The starting design is a nanobody modelled against an acidic surface of a peptidase C39-like domain-containing protein. All structures and binding effects here are computed, and none has been measured.

Target: MTGVNMRFEFYNENPAGRNVGDCTVRAISKALGQSWDATYWNLCIEGNLLKDMPSSNAVWGAYLRRQGFERDIVRDDMSVADFATENPHGTYILALSGHVVCVQDSIIYDTWDSGNEIVLYYWMKED

Starting nanobody: DVQLVESGGGLVQPGGSLRLSCAASESGYGYQRMAWYRQGPGEQRELVAVIRGDGGTRYADSVKGRFTISRDNAKNMVYLLMSNLRPEDTAVYYCNRSKSGPWGQGTQVTVSS

Backbone model:
């Protein structure tokens, strides 16, 4: 027994309490410790600079690079829960099929338990 | 739990070379991002070199041109080849996926006349 416990914690800091396709805003707000509103506006600014939708992978990825994050790959068929177990410390933003989730210190922060979803790639703060 | 074991340290004269090794207990762990860190006497742990899952590398300015990070996926090993060593390279060297831990015991490198 490793002592590391994979946990899901419901997280939604949308100021209106809505769940409206705002997974990138939600995950990034948790990862950066900034408000939903600040995250929303910063993604919109990045989108405007790139002339693309704020939710596109190119836009939220560019925003994260500006915040000092780097992107990397994972092995095939790695679940969010596997990722959290293998990366017990630190803050990560995981890209899934049609979804984005924050994993921080082994806890999955999402609006549902996305632990069984497959990770496509992830972002972490550059050392 | 994956365990990371550092080895290859020792006492070496200035200008000398060492190759550090990092063995991971589980297959595939070294295929992902891995990094070397070091902690000198009374200092905080600092990043030395990174090799990413996609093969890209990055080095601290203080070691560029002298240190080379590499890996052997067949052996599940990550290496740090240190050349032209200086007294200021004296430290305990650690391998890890990121600065966030957890940390092994490390391997001591001492550069002294």
């Amino acid at each position: 027994m490793t002592g590391v416990n994979m946990r899901f914690e419901f997280y939604n800091e949308n100021p209106a309490g809505r769940n409206v396709g705002d997974c990138t805003v939600r995950a990034i707000s948790k990862a950066l410790g900034q408000s939903w509103d600040a995250t929303y506006w910063n993604l919109c600014i990045e989108g405007n600079l790139l002339k693309d939708m704020p939710s596109s992978n190119a836009v939220w990825g560019a925003y994260l690079r500006r915040q000092g994050f780097e992107r990397d790959i994972v092995r095939d068929d790695m679940s969010v829960a596997d990722f959290a177990t293998e990366n017990p410390h630190g803050t990560y933003i995981l890209a899934l099929s049609g979804h984005v989730v924050c994993v921080q210190d082994s806890i999955i922060y999402d609006t549902w338990d996305s632990g069984n979803e497959i990770v496509l790639y992830y972002w972490m703060k550059e050392d | 739990d994956v365990q990371l074991v550092e080895s290859g340290g020792g006492l070496v004269q200035p200008g000398g070379s060492l190759r550090l090794s990092c063995a991971a207990s589980e297959s595939g762990y070294g295929y992902q991002r891995m990094a070397w860190y070091r902690q000198g006497p009374g200092e905080q742990r600092e990043l030395v070199a990174v090799i990413r899952g996609d093969g890209g590398t990055r080095y601290a300015d203080s070691v560029k041109g002298r240190f080379t990070i590499s890996r052997d996926n067949a052996k599940n090993m990550v290496y740090l080849l240190m050349s032209n060593l200086r007294p200021e390279d004296t430290a305990v060297y650690y391998c890890n996926r990121s600065k966030s831990g957890p940390w092994g015991q490390g391997t001591q490198v001492t550069v002294s006349s």

Numbering is sequential along each chain, with no antibody scheme. The binder's Arg33 forms salt bridges with target Glu70 and Asp127, and its Arg58 with Glu70 and Glu126. CDR2 lies along target Asp72, CDR3 reaches Asn87 and His89, and framework residues Tyr37 and Leu47 meet Asp127. This is the first working design, and each round is compared with the working design of the moment. Mutations are always in the binder, and the residues they touch are the target's.

Round 1 combines R52F and G101A. Arg52 rests against Asp72, while Gly101 grazes His89. The predicted effect is strongly negative, and no reliable pose emerges. Losing a positive charge beside an aspartate is a plausible cause.

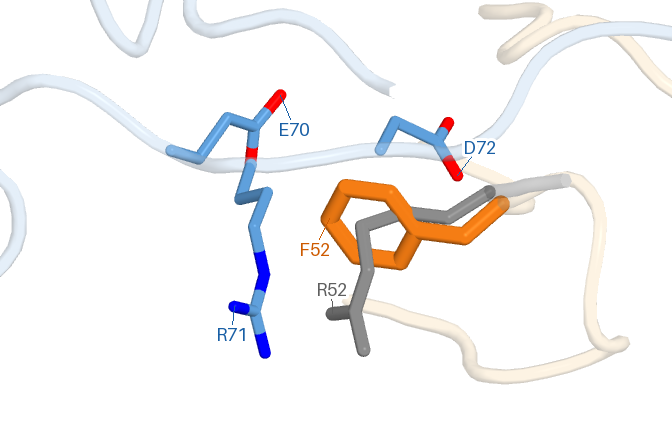
R52F laid onto the earlier pose near Glu70, Arg71 and Asp72, with the old side chain gray, the new one orange and target residues blue. The close-ups each come from a single predicted structure, whose polar contacts are dashed; the text follows the consensus of the predictions, so the two can differ.

Round 2 tries D54P and R97L. Asp54 sits near the like-charged Asp72, and Arg97 hydrogen-bonds to Asn87. The modelled interface deteriorates sharply, leaving the placement uncertain. Any relief of repulsion may be outweighed by proline's rigidity or leucine's inability to keep that bond.

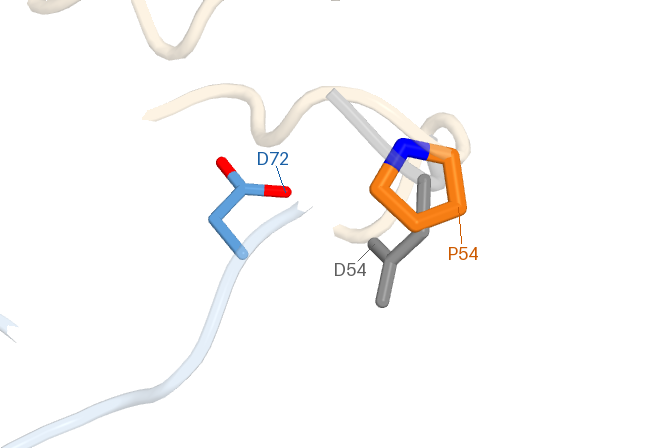
D54P superimposed on the earlier pose beside Asp72.

In round 3, R33W replaces the arginine that pairs with Glu70 and Asp127 and lies on Met124, while R97K changes Asn87's partner. The result is a large predicted loss, with no dependable pose. Tryptophan cannot form salt bridges, and lysine may fall short of Asn87.

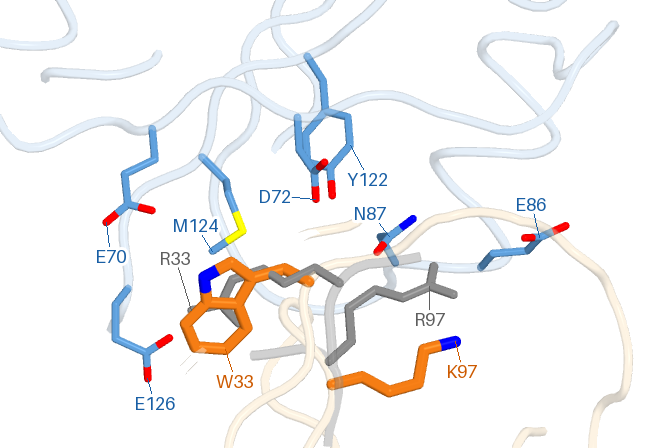
R33W and R97K amid Glu70, Asn87, Met124 and Glu126.

Round 4 pairs R52K, at the Asp72 contact, with R58G, at the bridges to Glu70 and Glu126. The predicted effect is negative and the pose unresolved. Lysine preserves the charge, so deleting the side chain at 58 is the likelier culprit.

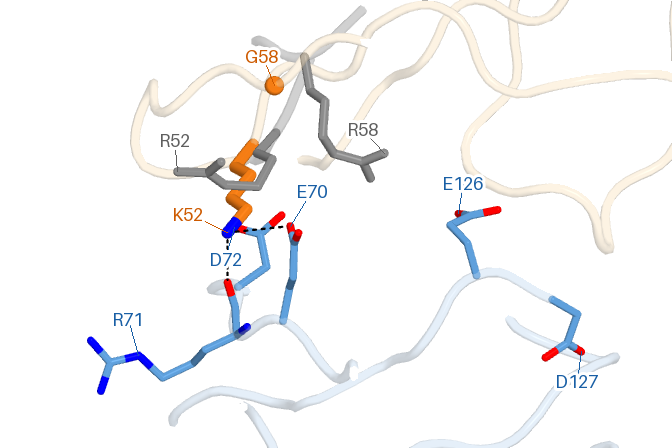
R52K and R58G with Glu70, Asp72 and Glu126.

Round 5 brings R52G and S100D, where the old residues lean on Asp72 and His89 respectively. The modelled interface deteriorates, and no trustworthy pose remains. Both mutations make the binder more negative, which probably suits this acidic surface poorly.

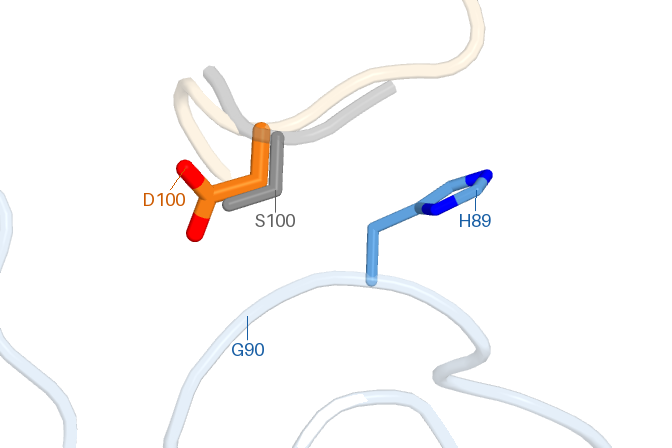
S100D beside His89 and Gly90.

Round 6 tests Y31F and G101A. Tyr31 has no consistent partner, and Gly101 just brushes His89. This gives a predicted gain, and the variant becomes the working design. Phe31 lightly touches Arg75, Ala101 still brushes His89, and Leu47 loses contact with Asp127. Such small contact changes do not explain the gain.

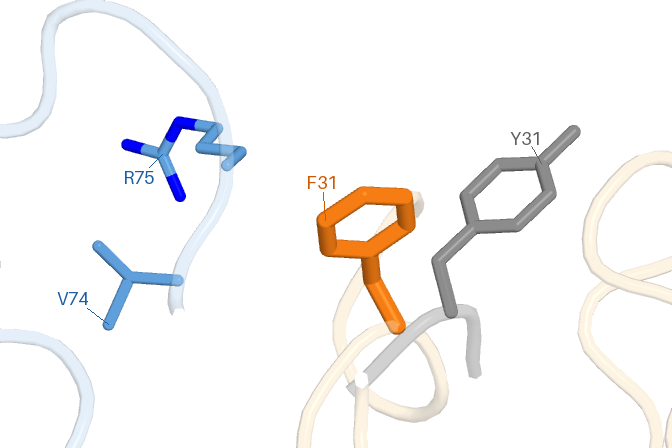
Y31F near Val74 and Arg75.

Round 7 makes R33Y and K99Y. Arg33 now lies against Met124, while Lys99 rests on Asp127 and hydrogen-bonds to it through the backbone. The predicted effect is heavily negative, without a settled pose. Trading two positive charges for rings may cost both attraction and fit.

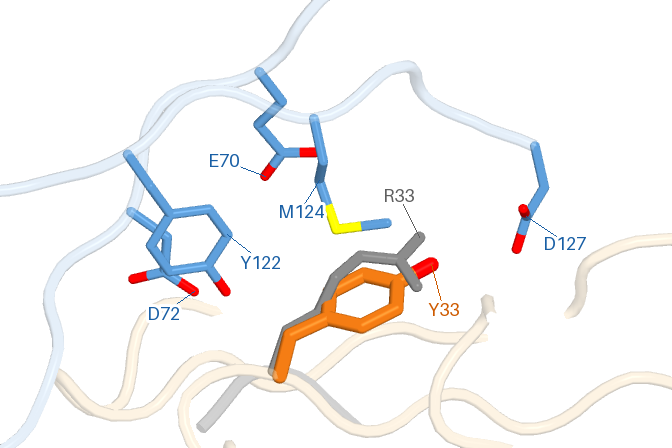
R33Y laid onto the earlier pose among Glu70, Met124 and Asp127.

In round 8, Q32Y replaces a glutamine hydrogen-bonded to Asn87, and A101G undoes the alanine that skims His89. The modelled interface is essentially unchanged in quality, so the working design stays. Tyr32 bonds to Arg75 and Glu86 instead, Gly101 still skims His89, and Tyr37 picks up contact with Glu126. The new bonds may simply offset the old one.

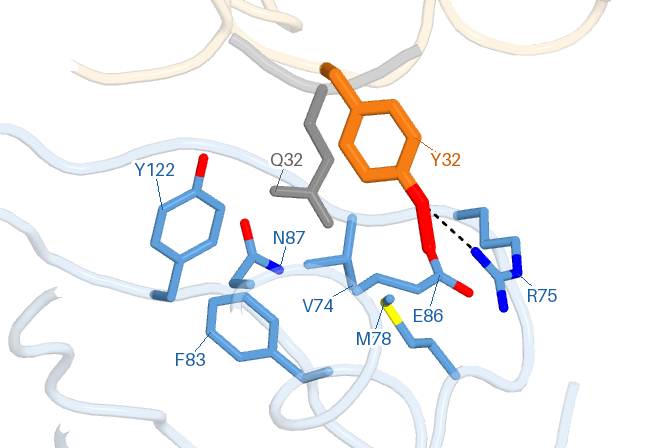
Q32Y among Arg75, Glu86 and Asn87.

Round 9 joins R33Y, at the Met124 contact, to G53S, where glycine makes a backbone hydrogen bond to Asp72. A large predicted loss follows, with no clear pose. Position 33 again loses its charge, and serine may disturb a backbone shape that suits glycine.

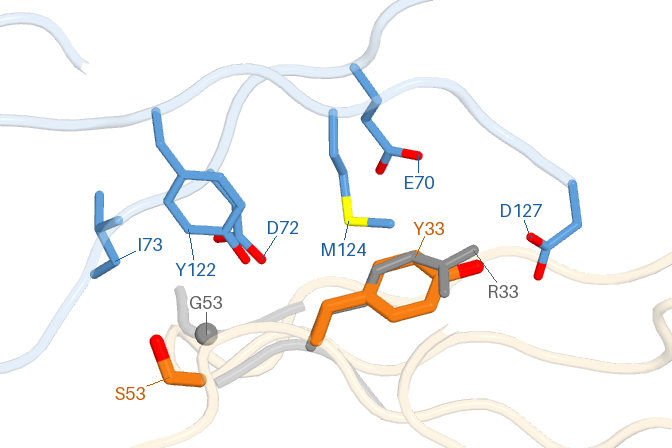
R33Y and G53S overlaid on the earlier pose near Glu70, Asp72 and Met124.

Round 10 applies R58I and S98P. Arg58 bridges Glu70 and Glu126, and Ser98 lightly touches Tyr92, Met124 and Asp127. The modelled interface deteriorates severely and cannot be placed reliably. Isoleucine forfeits both bridges, and proline may distort CDR3.

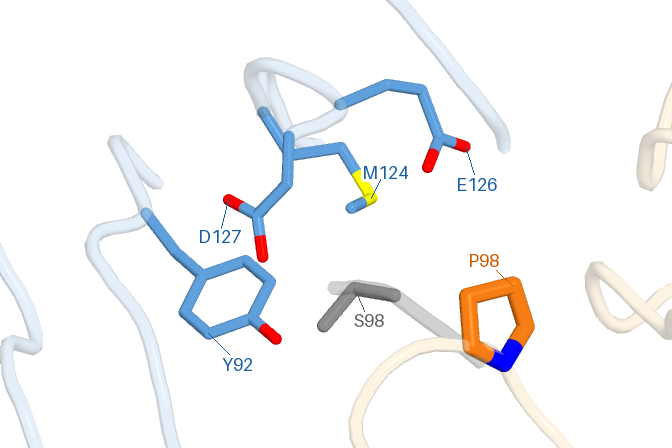
S98P near Tyr92, Met124 and Asp127.

Round 11 uses R52A and G53K, altering the side-chain contact and the backbone bond to Asp72. The predicted effect is strongly negative, and the pose is undetermined. Moving the positive charge one position along apparently cannot substitute for the original arrangement.

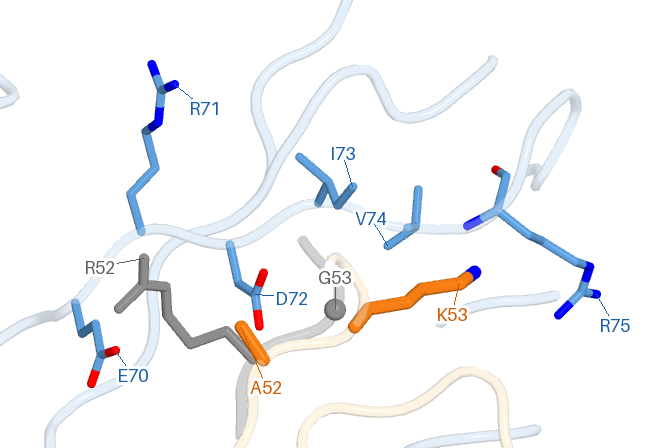
R52A and G53K laid onto the earlier pose along the target from Glu70 to Arg75.

Round 12 combines S98P, at the light contacts with Tyr92, Met124 and Asp127, with K99E, whose lysine lies on Asp127. The predicted loss is large, with no credible pose. Glutamate would put like charges together, on top of any strain from proline.

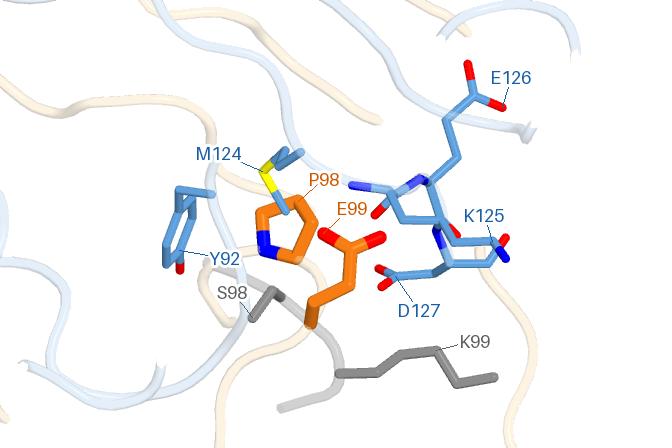
K99E and S98P superimposed on the earlier pose near Tyr92, Glu126 and Asp127.

Round 13 puts asparagine at two Asp72 contacts through R52N and G53N. The modelled interface deteriorates greatly, and no pose stands out. Polarity alone seems insufficient to replace the charge at 52 and the flexibility at 53.

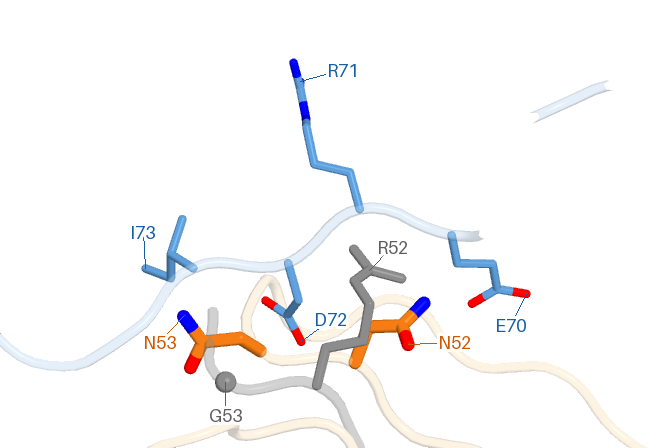
G53N and R52N beside Glu70, Arg71 and Asp72.

In round 14, Q32D changes a hydrogen-bond partner of Asn87, and S100V changes the serine against His89. A steep predicted loss results, again without a reliable pose. The added acid could be unwelcome near Glu86, or branched valine could fit poorly.

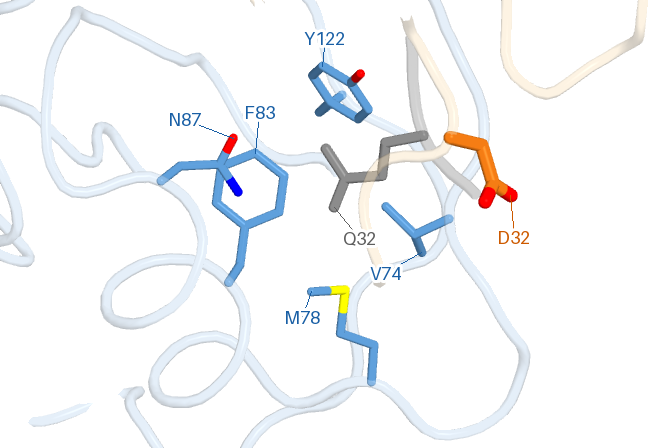
Q32D among Phe83, Asn87 and Tyr122.

Round 15 tries F31H and S100T. Phe31 brushes Arg75, and Ser100 sits against His89. The predicted effect is negative. Thr100 keeps the His89 contact and adds a hydrogen bond to its backbone, but His31 finds no lasting partner. Position 31 may prefer a nonpolar ring, although neither mutation is tested alone.

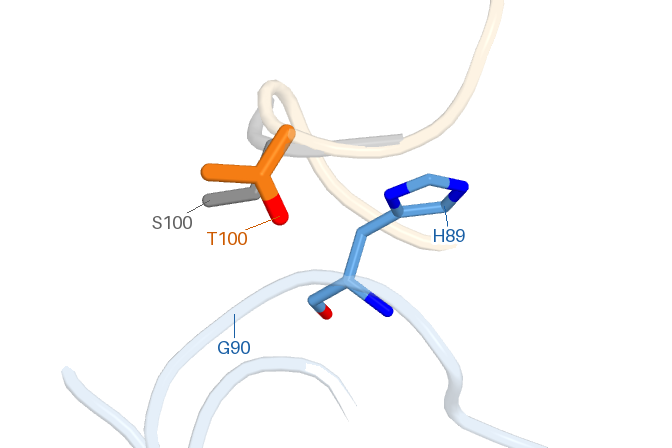
S100T next to His89 and Gly90.

Round 16 pairs G53E with P102T. Gly53 bonds to Asp72 through its backbone, and Pro102 lies against His89. The modelled interface deteriorates drastically, leaving no dependable pose. Glutamate could crowd or repel Asp72, while threonine may loosen the end of CDR3.

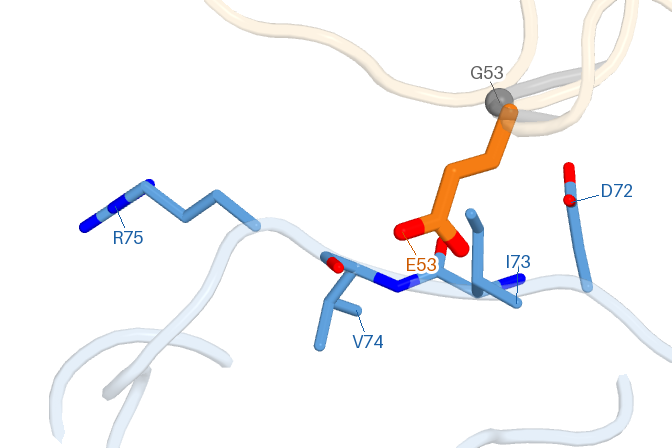
G53E laid onto the earlier pose near Asp72, Ile73, Val74 and Arg75.

Round 17 makes R52K and S98R. Arg52 rests on Asp72, and Ser98 only grazes Tyr92, Met124 and Asp127. The predicted effect is positive, and both mutations enter the working design. Lys52 stays on Asp72 and adds a hydrogen bond to the Arg71 backbone. Arg98 forms a salt bridge with Asp127, hydrogen-bonds to Tyr92 and the Lys125 backbone, and fits against Gly90, Tyr92 and Asp127, while Ser100 loses its His89 contact. Arginine's reach and charge plausibly make use of space that serine left open, though Lys52 may share the credit.

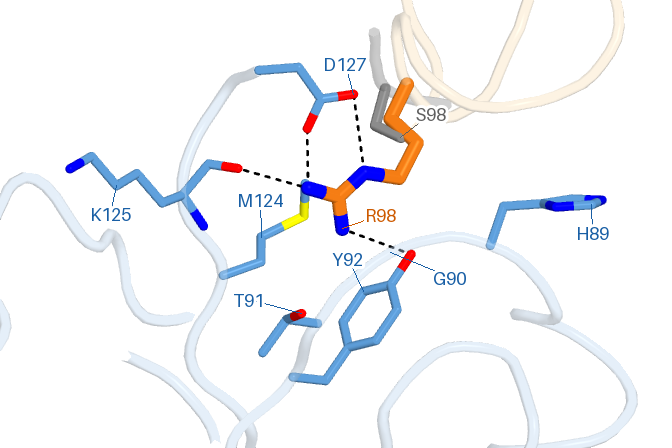
S98R among Gly90, Tyr92, Lys125 and Asp127.

Round 18 tests G30L and K99R. Gly30 has no regular contact, while Lys99 lies on Asp127 with a backbone hydrogen bond. The modelled interface improves, and both mutations are kept. Leu30 has no regular partner either, and Arg99 repeats lysine's contacts. Elsewhere, Gln32 gains a hydrogen bond to Tyr122, while Arg98 leaves Gly90 and Ala101 leaves His89. The loops may have shifted subtly, but the contacts give no clear explanation.

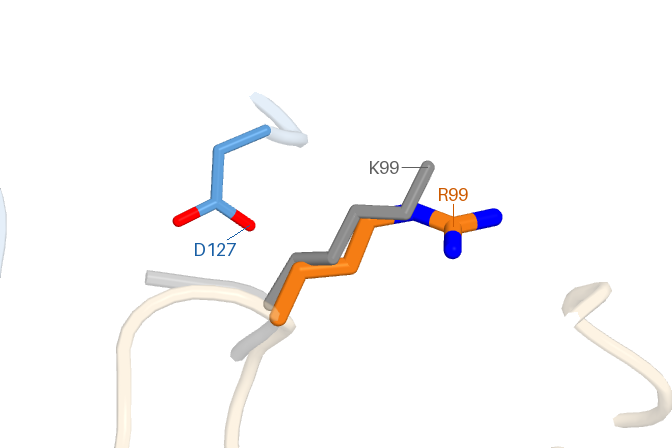
K99R beside Asp127.

That last variant is the best overall, carrying G30L, Y31F, R52K, S98R, K99R and G101A. It is a large predicted gain over the start, though its modelled interface is only moderately certain.

Final nanobody: DVQLVESGGGLVQPGGSLRLSCAASESGYLFQRMAWYRQGPGEQRELVAVIKGDGGTRYADSVKGRFTISRDNAKNMVYLLMSNLRPEDTAVYYCNRRRSAPWGQGTQVTVSS

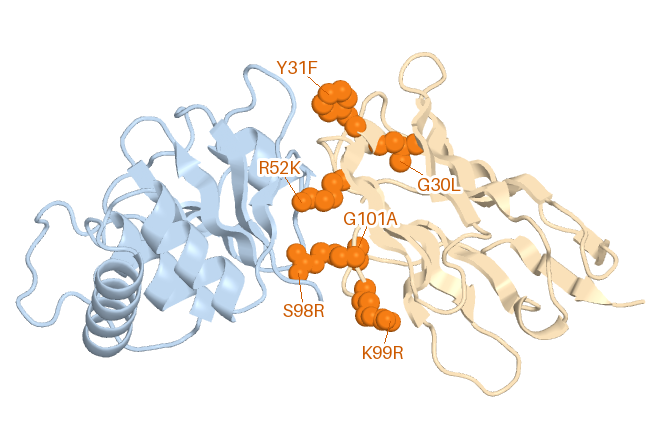
The final complex, with the target pale blue, the binder pale orange and side chains that differ from the start as orange spheres.

The predictions favor a binder that meets this target's acids with long, positively charged side chains. In the final model, binder Arg58 bridges target Glu70 and Glu126, while Arg33 pairs with Glu126 and covers Met124. Position 52 suits lysine or arginine against Asp72, with glycine at 53 supplying a backbone bond. In CDR3, Arg98, Arg99 and Ser100 converge on target Asp127, and Arg98 also engages Tyr92.

The rest of the interface favors hydrogen bonding and some packing. Binder Arg97 bonds to target Asn87 and the Glu86 backbone, and Gln32 to Asn87 and Tyr122, though tyrosine appears tolerated at 32. Phe31 lies against target Val74 and Arg75, and Pro102 against His89.

The predictions disfavor removing the positive charge at binder positions 33, 52, 58 or 99, replacing Gly53 or Arg97, adding acids at the interface, and putting proline at 54 or 98. Since every round changes two residues, these preferences are inferred from pairs and are firmest where the pattern repeats.